# Fitting a minibinder to a formaldehyde-activating enzyme domain

The target was a formaldehyde-activating enzyme domain-containing protein from Pseudomonadota, and the sequence used may represent a single domain of it. The binding site was a broad surface made mostly of loops, with a few helical segments, where hydrophobic patches lay among charged side chains.

Target sequence: MQMYIGEGFAGNGVNAAHINIMIGPRDGVVGQAFAASLASPSQGHCPFIVVIKPNVAAKPMTLYVNKAEIRSELHGRATWGASQAAVAKAVAEALLANLFPPEAEDDWCIITANWVNIDCDDIDEVYRNNYRACTTALHAAMAKTPKRDQLTHALTQLSNPFFTPKA

Starting minibinder, 86 residues: SSEEDRRLFERVIREFEEMIERASKMKFPPKEEGLAKLASEPMKPQLEAFKSLLENAKPSSYKFIADVARKILKSIERFFEEIRRR

Folding the sequences together gives this model.
């Protein structure tokens, strides 16, 4: 049973990117999650497959799930246009760089959950941030990060935005 | 079963084409016309991608691809109906 999960962040402010991904075989838990993500879309949401250009789908087959409700033309262009293009580029480059096993191209699928801020105001920056975030997420997923040595190091500096233990 | 899955996919492609035609004739509230037009622009690339996937997919993949296409079509229909009601 194969499932790879990654997360990526890039940028600041209203043009920042946050992407969660799930990668795995179409005939496994990721394929089931792919189908389930399409069965109950939230109001104002319209998932779609990622295309590199008309009639050329990304490989492995990639679902784009928007996290924010789409209510404006600019936000829609940033989401369906810029963010999708960023995901398409990142996935295509990962495939060509052999990040995935050979069978993944035709037998796996990818789910991307993408947050594009409704107040975004720079579509080119949205593109760049989403591309970096997606690339990071893909590599983290396949590398299964964090690794044990990263956890050991992190424990010496345990904290979160709300709490840092005292020594 | 592979032939049945392929026929299902071909039916979904026709339904997708019909939805594109229907969307081009829908009337939307004036303030939603821009968003409706924008939402319709990715429909044809989606259809073309699914046609290409059918032509190049091994038979064992037809059911997965057809199921995905059908669900995306339903999501698109829901989205347009939502905008139309605004």

The binder met this surface mainly through its second and third helices. Helix 2 ran from the target's Trp80 past Phe48 and Ile49 to Asn55. Helix 3 began near the target's Phe34 and Met61 and ran back toward Trp80.

All structures and effects on binding described here came from computation, with nothing measured in a laboratory. Each mutant was built from, and compared with, the best design up to that point, called the baseline.

## The target's Asn55, Trp80 and Ile49

The first mutation, Glu48Asp, shortened an acidic side chain on helix 2 that rested against the target's Asn55. Predicted binding was essentially unchanged, and the baseline stayed. The aspartate still reached Asn55, suggesting that this contact did not need the extra length.

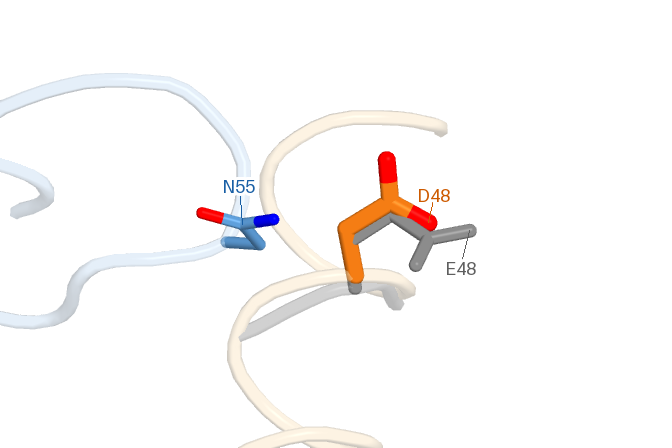
Glu48Asp beside the target's Asn55, with the old side chain in gray, the new one in orange and the target in blue. These views use one predicted model apiece and draw its polar contacts as dashes; the text follows the consensus of the predictions, so the two can differ.

Phe79Pro replaced a ring on helix 3 that lay against the target's Gly44, Cys46 and Trp80. It was predicted to diminish binding sharply. Proline made no lasting contact, while the binder's Leu35 lost Trp80 and its Glu82 let go of the target's Gln43 and Gly44. Proline cannot donate a helical backbone hydrogen bond, so it probably disturbed the helix as well as removing the ring's packing.

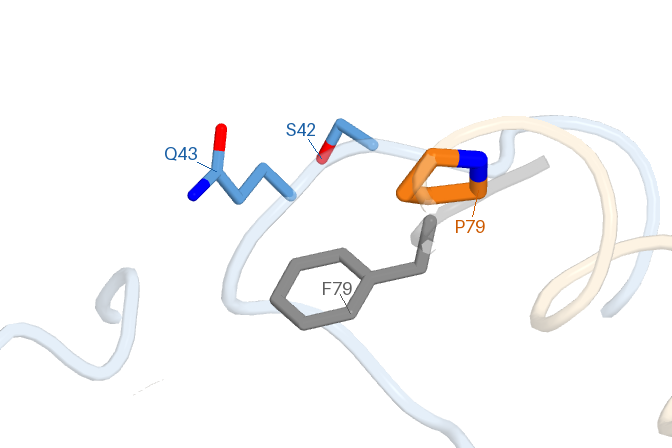
Phe79Pro near the target's Ser42 and Gln43, with the old binder laid onto the new pose.

The next mutant added a hydroxyl to that same ring, Phe79Tyr, and included Ala49Leu, at an alanine that grazed the target's Ile49, Val51, Asn55 and Ala57. The pair was expected to hurt badly. Yet tyrosine kept the ring's contacts and hydrogen-bonded to the backbone of the target's Ile70, while leucine settled against Ile49 and Ala57. These contacts did not explain the loss, and either mutation could have caused it.

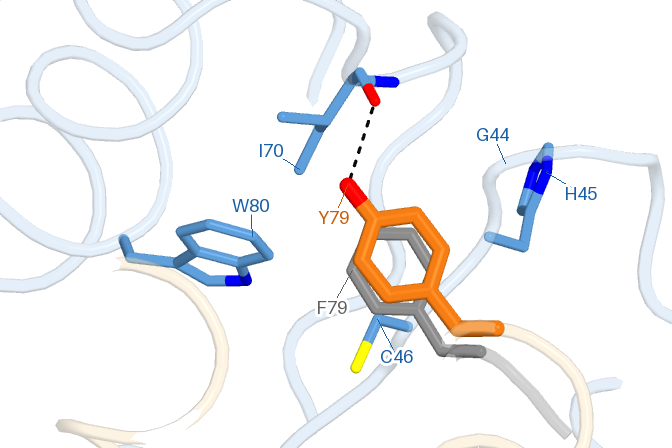
Phe79Tyr among the target's Gly44, His45, Cys46, Ile70 and Trp80.

Ala49Gly removed the same alanine's methyl group and came with Phe50Tyr, at a ring that leaned on the target's Ile49. Predicted binding fell steeply. Tyrosine still met Ile49, and glycine only skimmed the target. Glycine may have loosened the helix, or the hydroxyl may have suited its hydrophobic surroundings poorly.

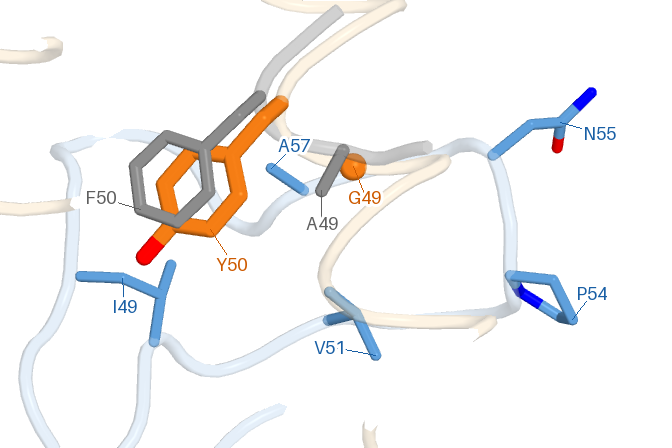
Ala49Gly and Phe50Tyr opposite the target's Ile49, Val51, Pro54, Asn55 and Ala57.

## The target's helices around Phe34 and Arg77

On helix 3, Ser61Ala changed a serine lying just within reach of the target's Arg26 and Asp106, and Val68Thr changed a valine seated on the target's Phe34 and Leu38. Together they were predicted to boost binding, and both entered the baseline. Alanine stayed near Arg26, while threonine kept valine's partners and added the target's Met61. Alanine favors helices and threonine closely preserves valine's shape, so better helix stability or subtly better packing could have been responsible.

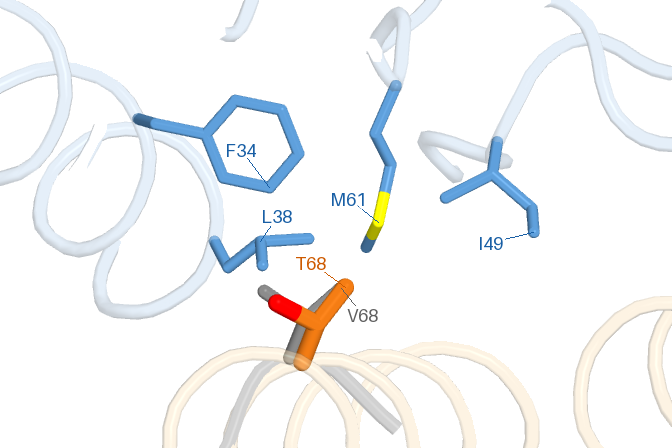
Val68Thr with the target's Phe34, Leu38, Ile49 and Met61.

Gly34Ala and Leu38Lys came together on helix 2. The glycine had brushed the target's Glu73, and the leucine had covered Glu73, Gly76, Arg77 and Trp80. This mutant was expected to hurt severely, and no reliable bound arrangement emerged, so its contacts could not be read. A positive charge replacing leucine beside Arg77 was one plausible cause, though the added methyl at position 34 could also have mattered.

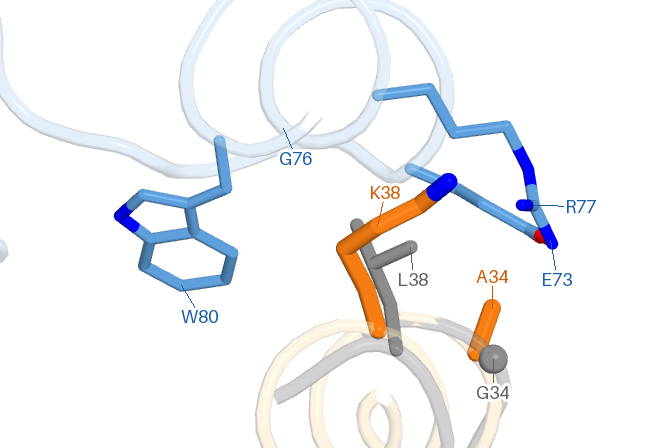
Leu38Lys and Gly34Ala laid onto the earlier design's pose, beside the target's Glu73, Gly76, Arg77 and Trp80.

Lys71Gly removed a long, charged side chain from helix 3, where it had lain against the target's Leu38. The change was expected to help and was carried forward. Glycine hardly reached that leucine, but contacts shifted elsewhere: the binder's Leu35, Lys58 and Ile65 picked up the target's Glu73, Asp106 and Met61, respectively. Meanwhile, the binder's Leu53 eased away from the target's Ala57, and its Ile72 from the target's Leu38. Losing the lysine may have let the helices settle more favorably.

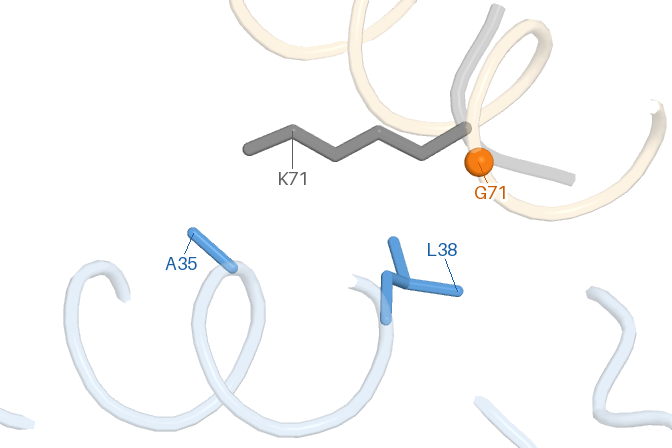
Lys71Gly next to the target's Ala35 and Leu38.

## The surface around the target's Met61 and Ile49

Leu53Ile altered a binder residue now only grazing the target's Ala57. With it came Phe64Asp, at a ring nestled among the target's Arg26, Gly31, Phe34, Met61 and Cys109. The combination was predicted to diminish binding. Isoleucine gained packing against Ala57 and Met61, but aspartate retained only a faint contact with Arg26. Emptying a largely hydrophobic pocket seemed the likelier cause, although neither mutation was tested alone.

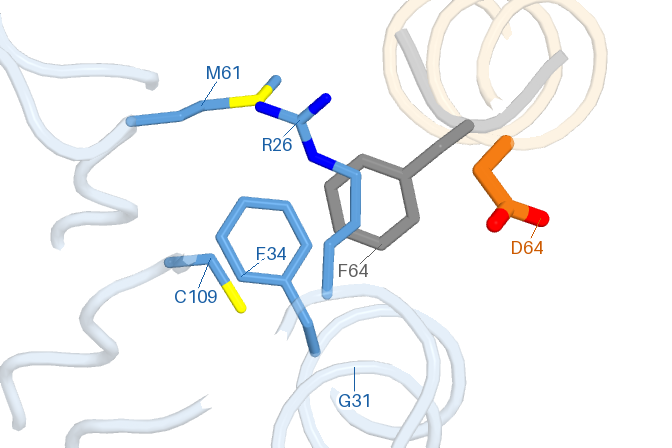
Phe64Asp amid the target's Arg26, Gly31, Phe34, Met61 and Cys109.

Ala49Val enlarged the alanine facing the target's Asn55 loop, while Arg78Val shortened a side chain touching the target's Pro41. These were expected to hurt. The binder's Val49 pressed against Asn55 and Ala57, and Val78 kept Pro41, but the binder's Thr68 traded the target's Met61 for Ile49, and other contacts slipped. Valine branches close to the backbone and suits helices poorly, which may have cost something at either position.

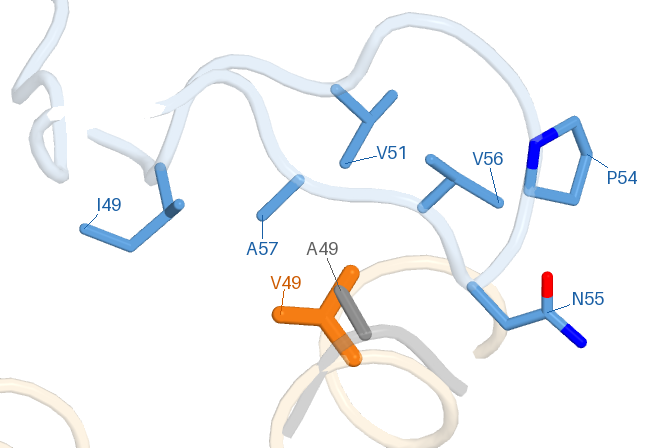
Ala49Val facing the target's Ile49, Val51, Pro54, Asn55, Val56 and Ala57.

Ala61Arg and Thr68Leu followed. In this baseline, the alanine rested on the target's Arg26, and the threonine on the target's Phe34, Leu38 and Met61. A large loss of binding was predicted. Arginine hydrogen-bonded to the backbone of the target's Asp106 but brought its positive charge close to Arg26. Leucine kept Phe34 and reached the target's Ile49, giving up threonine's other partners. Charge repulsion, excess bulk or both could have accounted for the result.

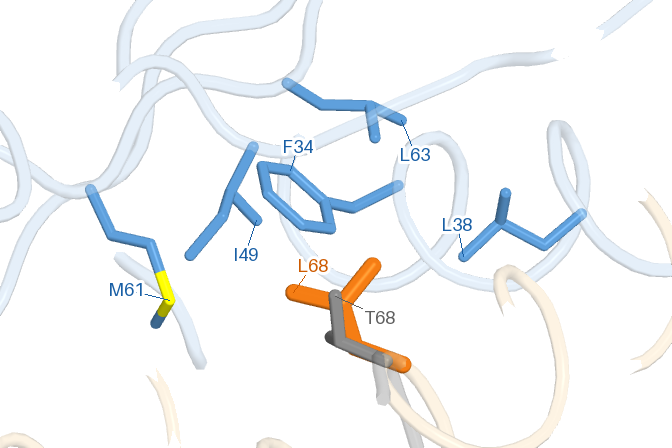
Thr68Leu with the target's Phe34, Leu38, Ile49, Met61 and Leu63.

Phe50Trp enlarged the binder ring that sat on the target's Ile49. On its own, it was predicted to diminish binding. Tryptophan kept that contact, and new hydrogen bonds even appeared elsewhere, although the binder's Leu35 lost the target's Glu73. The contacts offered no clear explanation; perhaps the bigger ring fitted less comfortably.

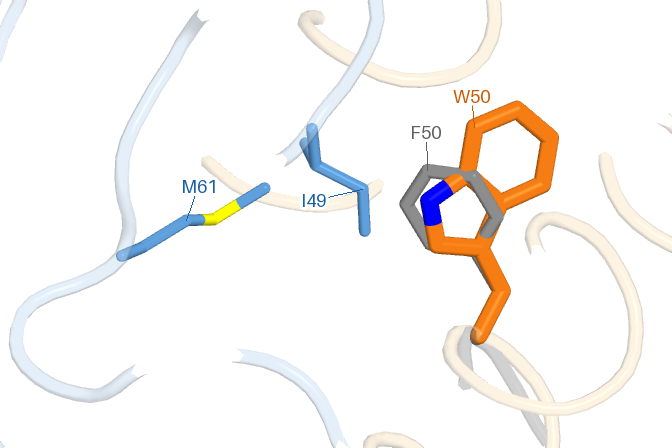
Phe50Trp near the target's Ile49 and Met61.

## From the target's Phe48 to Trp80

Gln46Phe replaced a glutamine that touched the target's Phe48 and Ile49 and hydrogen-bonded to the Ile49 backbone. It was paired with Glu48Leu, at the binder's contact with the target's Asn55. The mutant was expected to hurt binding. Phenylalanine extended the packing to the target's Val51 and leucine still met Asn55, but the hydrogen bond was gone. Covering a polar backbone group without giving it a partner may have outweighed the added hydrophobic contact, though the leucine could have shared the blame.

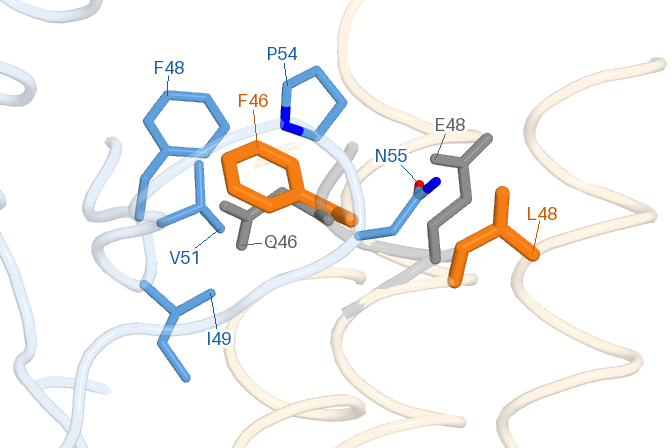
Gln46Phe and Glu48Leu along the target's Phe48, Ile49, Val51, Pro54 and Asn55.

Pro42His changed a proline in helix 2 that had no consistent contact with the target. This mutation was predicted to boost binding and joined the baseline. Histidine lay against both Phe48 and Trp80 of the target, and farther along, the binder's Ser52 engaged the target's Asn55. The flat histidine ring probably made use of available aromatic surface, and removing proline may also have relaxed the helix.

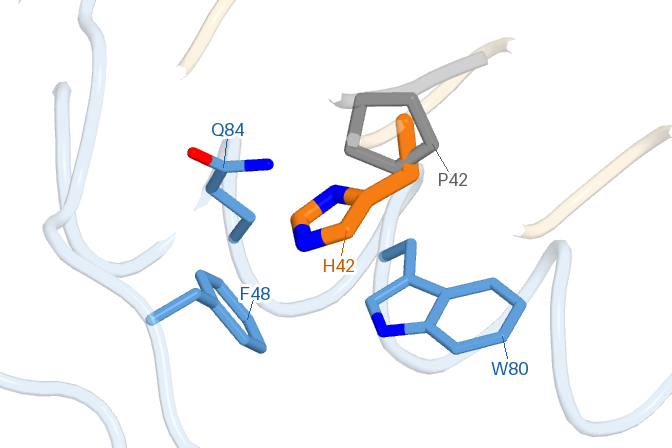
Pro42His with the target's Phe48, Trp80 and Gln84.

Leu38Val trimmed the binder's leucine on the target's Glu73, Gly76, Arg77 and Trp80, while Ser52Gly removed a serine hydrogen-bonded to the backbone of the target's Asn55. They made little difference to predicted binding and were not kept. Valine held all of leucine's partners. The serine's bond vanished, but the backbone of the binder's Glu48 bonded to Asn55, and its Glu41 formed a salt bridge with Arg77, possibly compensating.

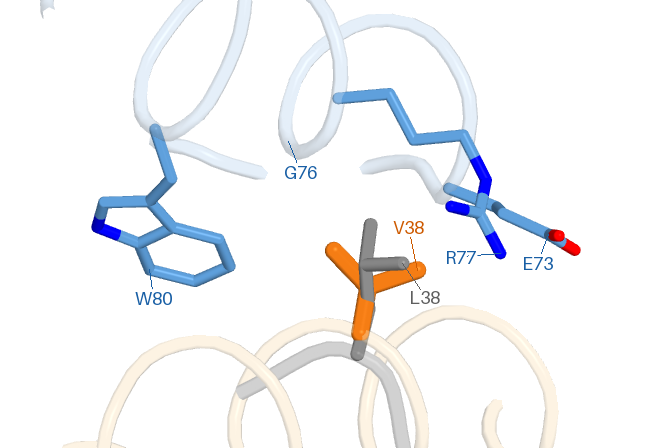
Leu38Val against the target's Glu73, Gly76, Arg77 and Trp80.

Leu35Phe and Phe79Met changed two binder residues bordering the target's Trp80. The leucine also touched the target's Arg71, and the phenylalanine now touched its Ile70. The pair was expected neither to help nor to hurt appreciably, so the baseline stood. The new ring at position 35 added the target's Ile70 and Ser72, whereas methionine kept only Trp80. This area may have tolerated different hydrophobic shapes, or a gain and a loss may have canceled.

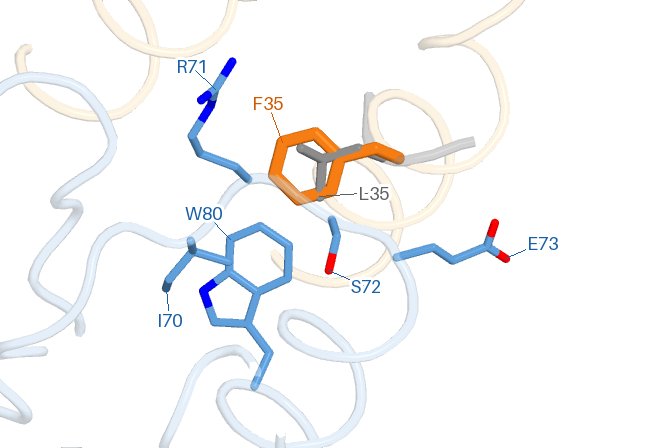
Leu35Phe beside the target's Ile70, Arg71, Ser72, Glu73 and Trp80.

## The interface as a whole

The best design carried Pro42His, Ser61Ala, Val68Thr and Lys71Gly. It had a confidently modelled interface and was predicted to bind far better than the start.

Final sequence: SSEEDRRLFERVIREFEEMIERASKMKFPPKEEGLAKLASEHMKPQLEAFKSLLENAKPSAYKFIADTARGILKSIERFFEEIRRR

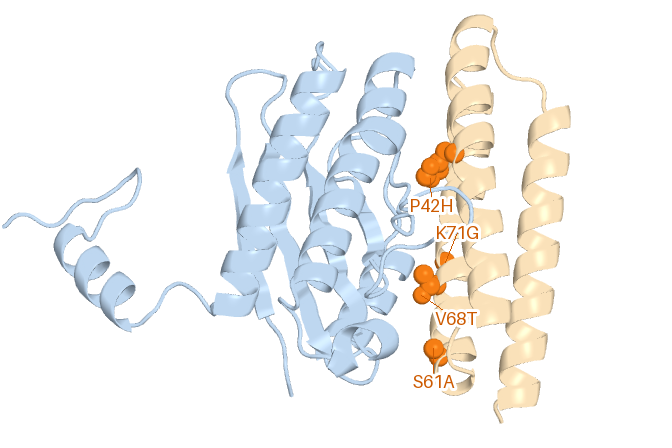
The final complex, with the target in pale blue, the binder in pale orange and side chains that differ from the start as orange spheres.

The predictions favored a binder that surrounded the target's Trp80 with hydrophobic side chains at positions 35, 38 and 79, with some latitude in shape, and with a histidine at 42 that also reached the target's Phe48. At the target's Ile49, they favored the binder's Gln46 for its backbone hydrogen bond and Phe50 for packing. Binder position 48 accepted either acidic residue. Alanine remained the safest choice at binder position 49, although its replacements were only tried in pairs.

Around the target's Phe34 and Met61, the preferred arrangement was the binder's Phe64 ring flanked by compact residues: alanine at 61, threonine at 68 and glycine at 71. The clearest things to avoid were proline at 79 and tryptophan at 50. Paired mutations also cautioned against charge at binder positions 38 and 64, arginine at 61 with leucine at 68, and tyrosine at 50 or 79. Extra contacts alone were a poor guide, since several mutants gained them while their predicted binding fell.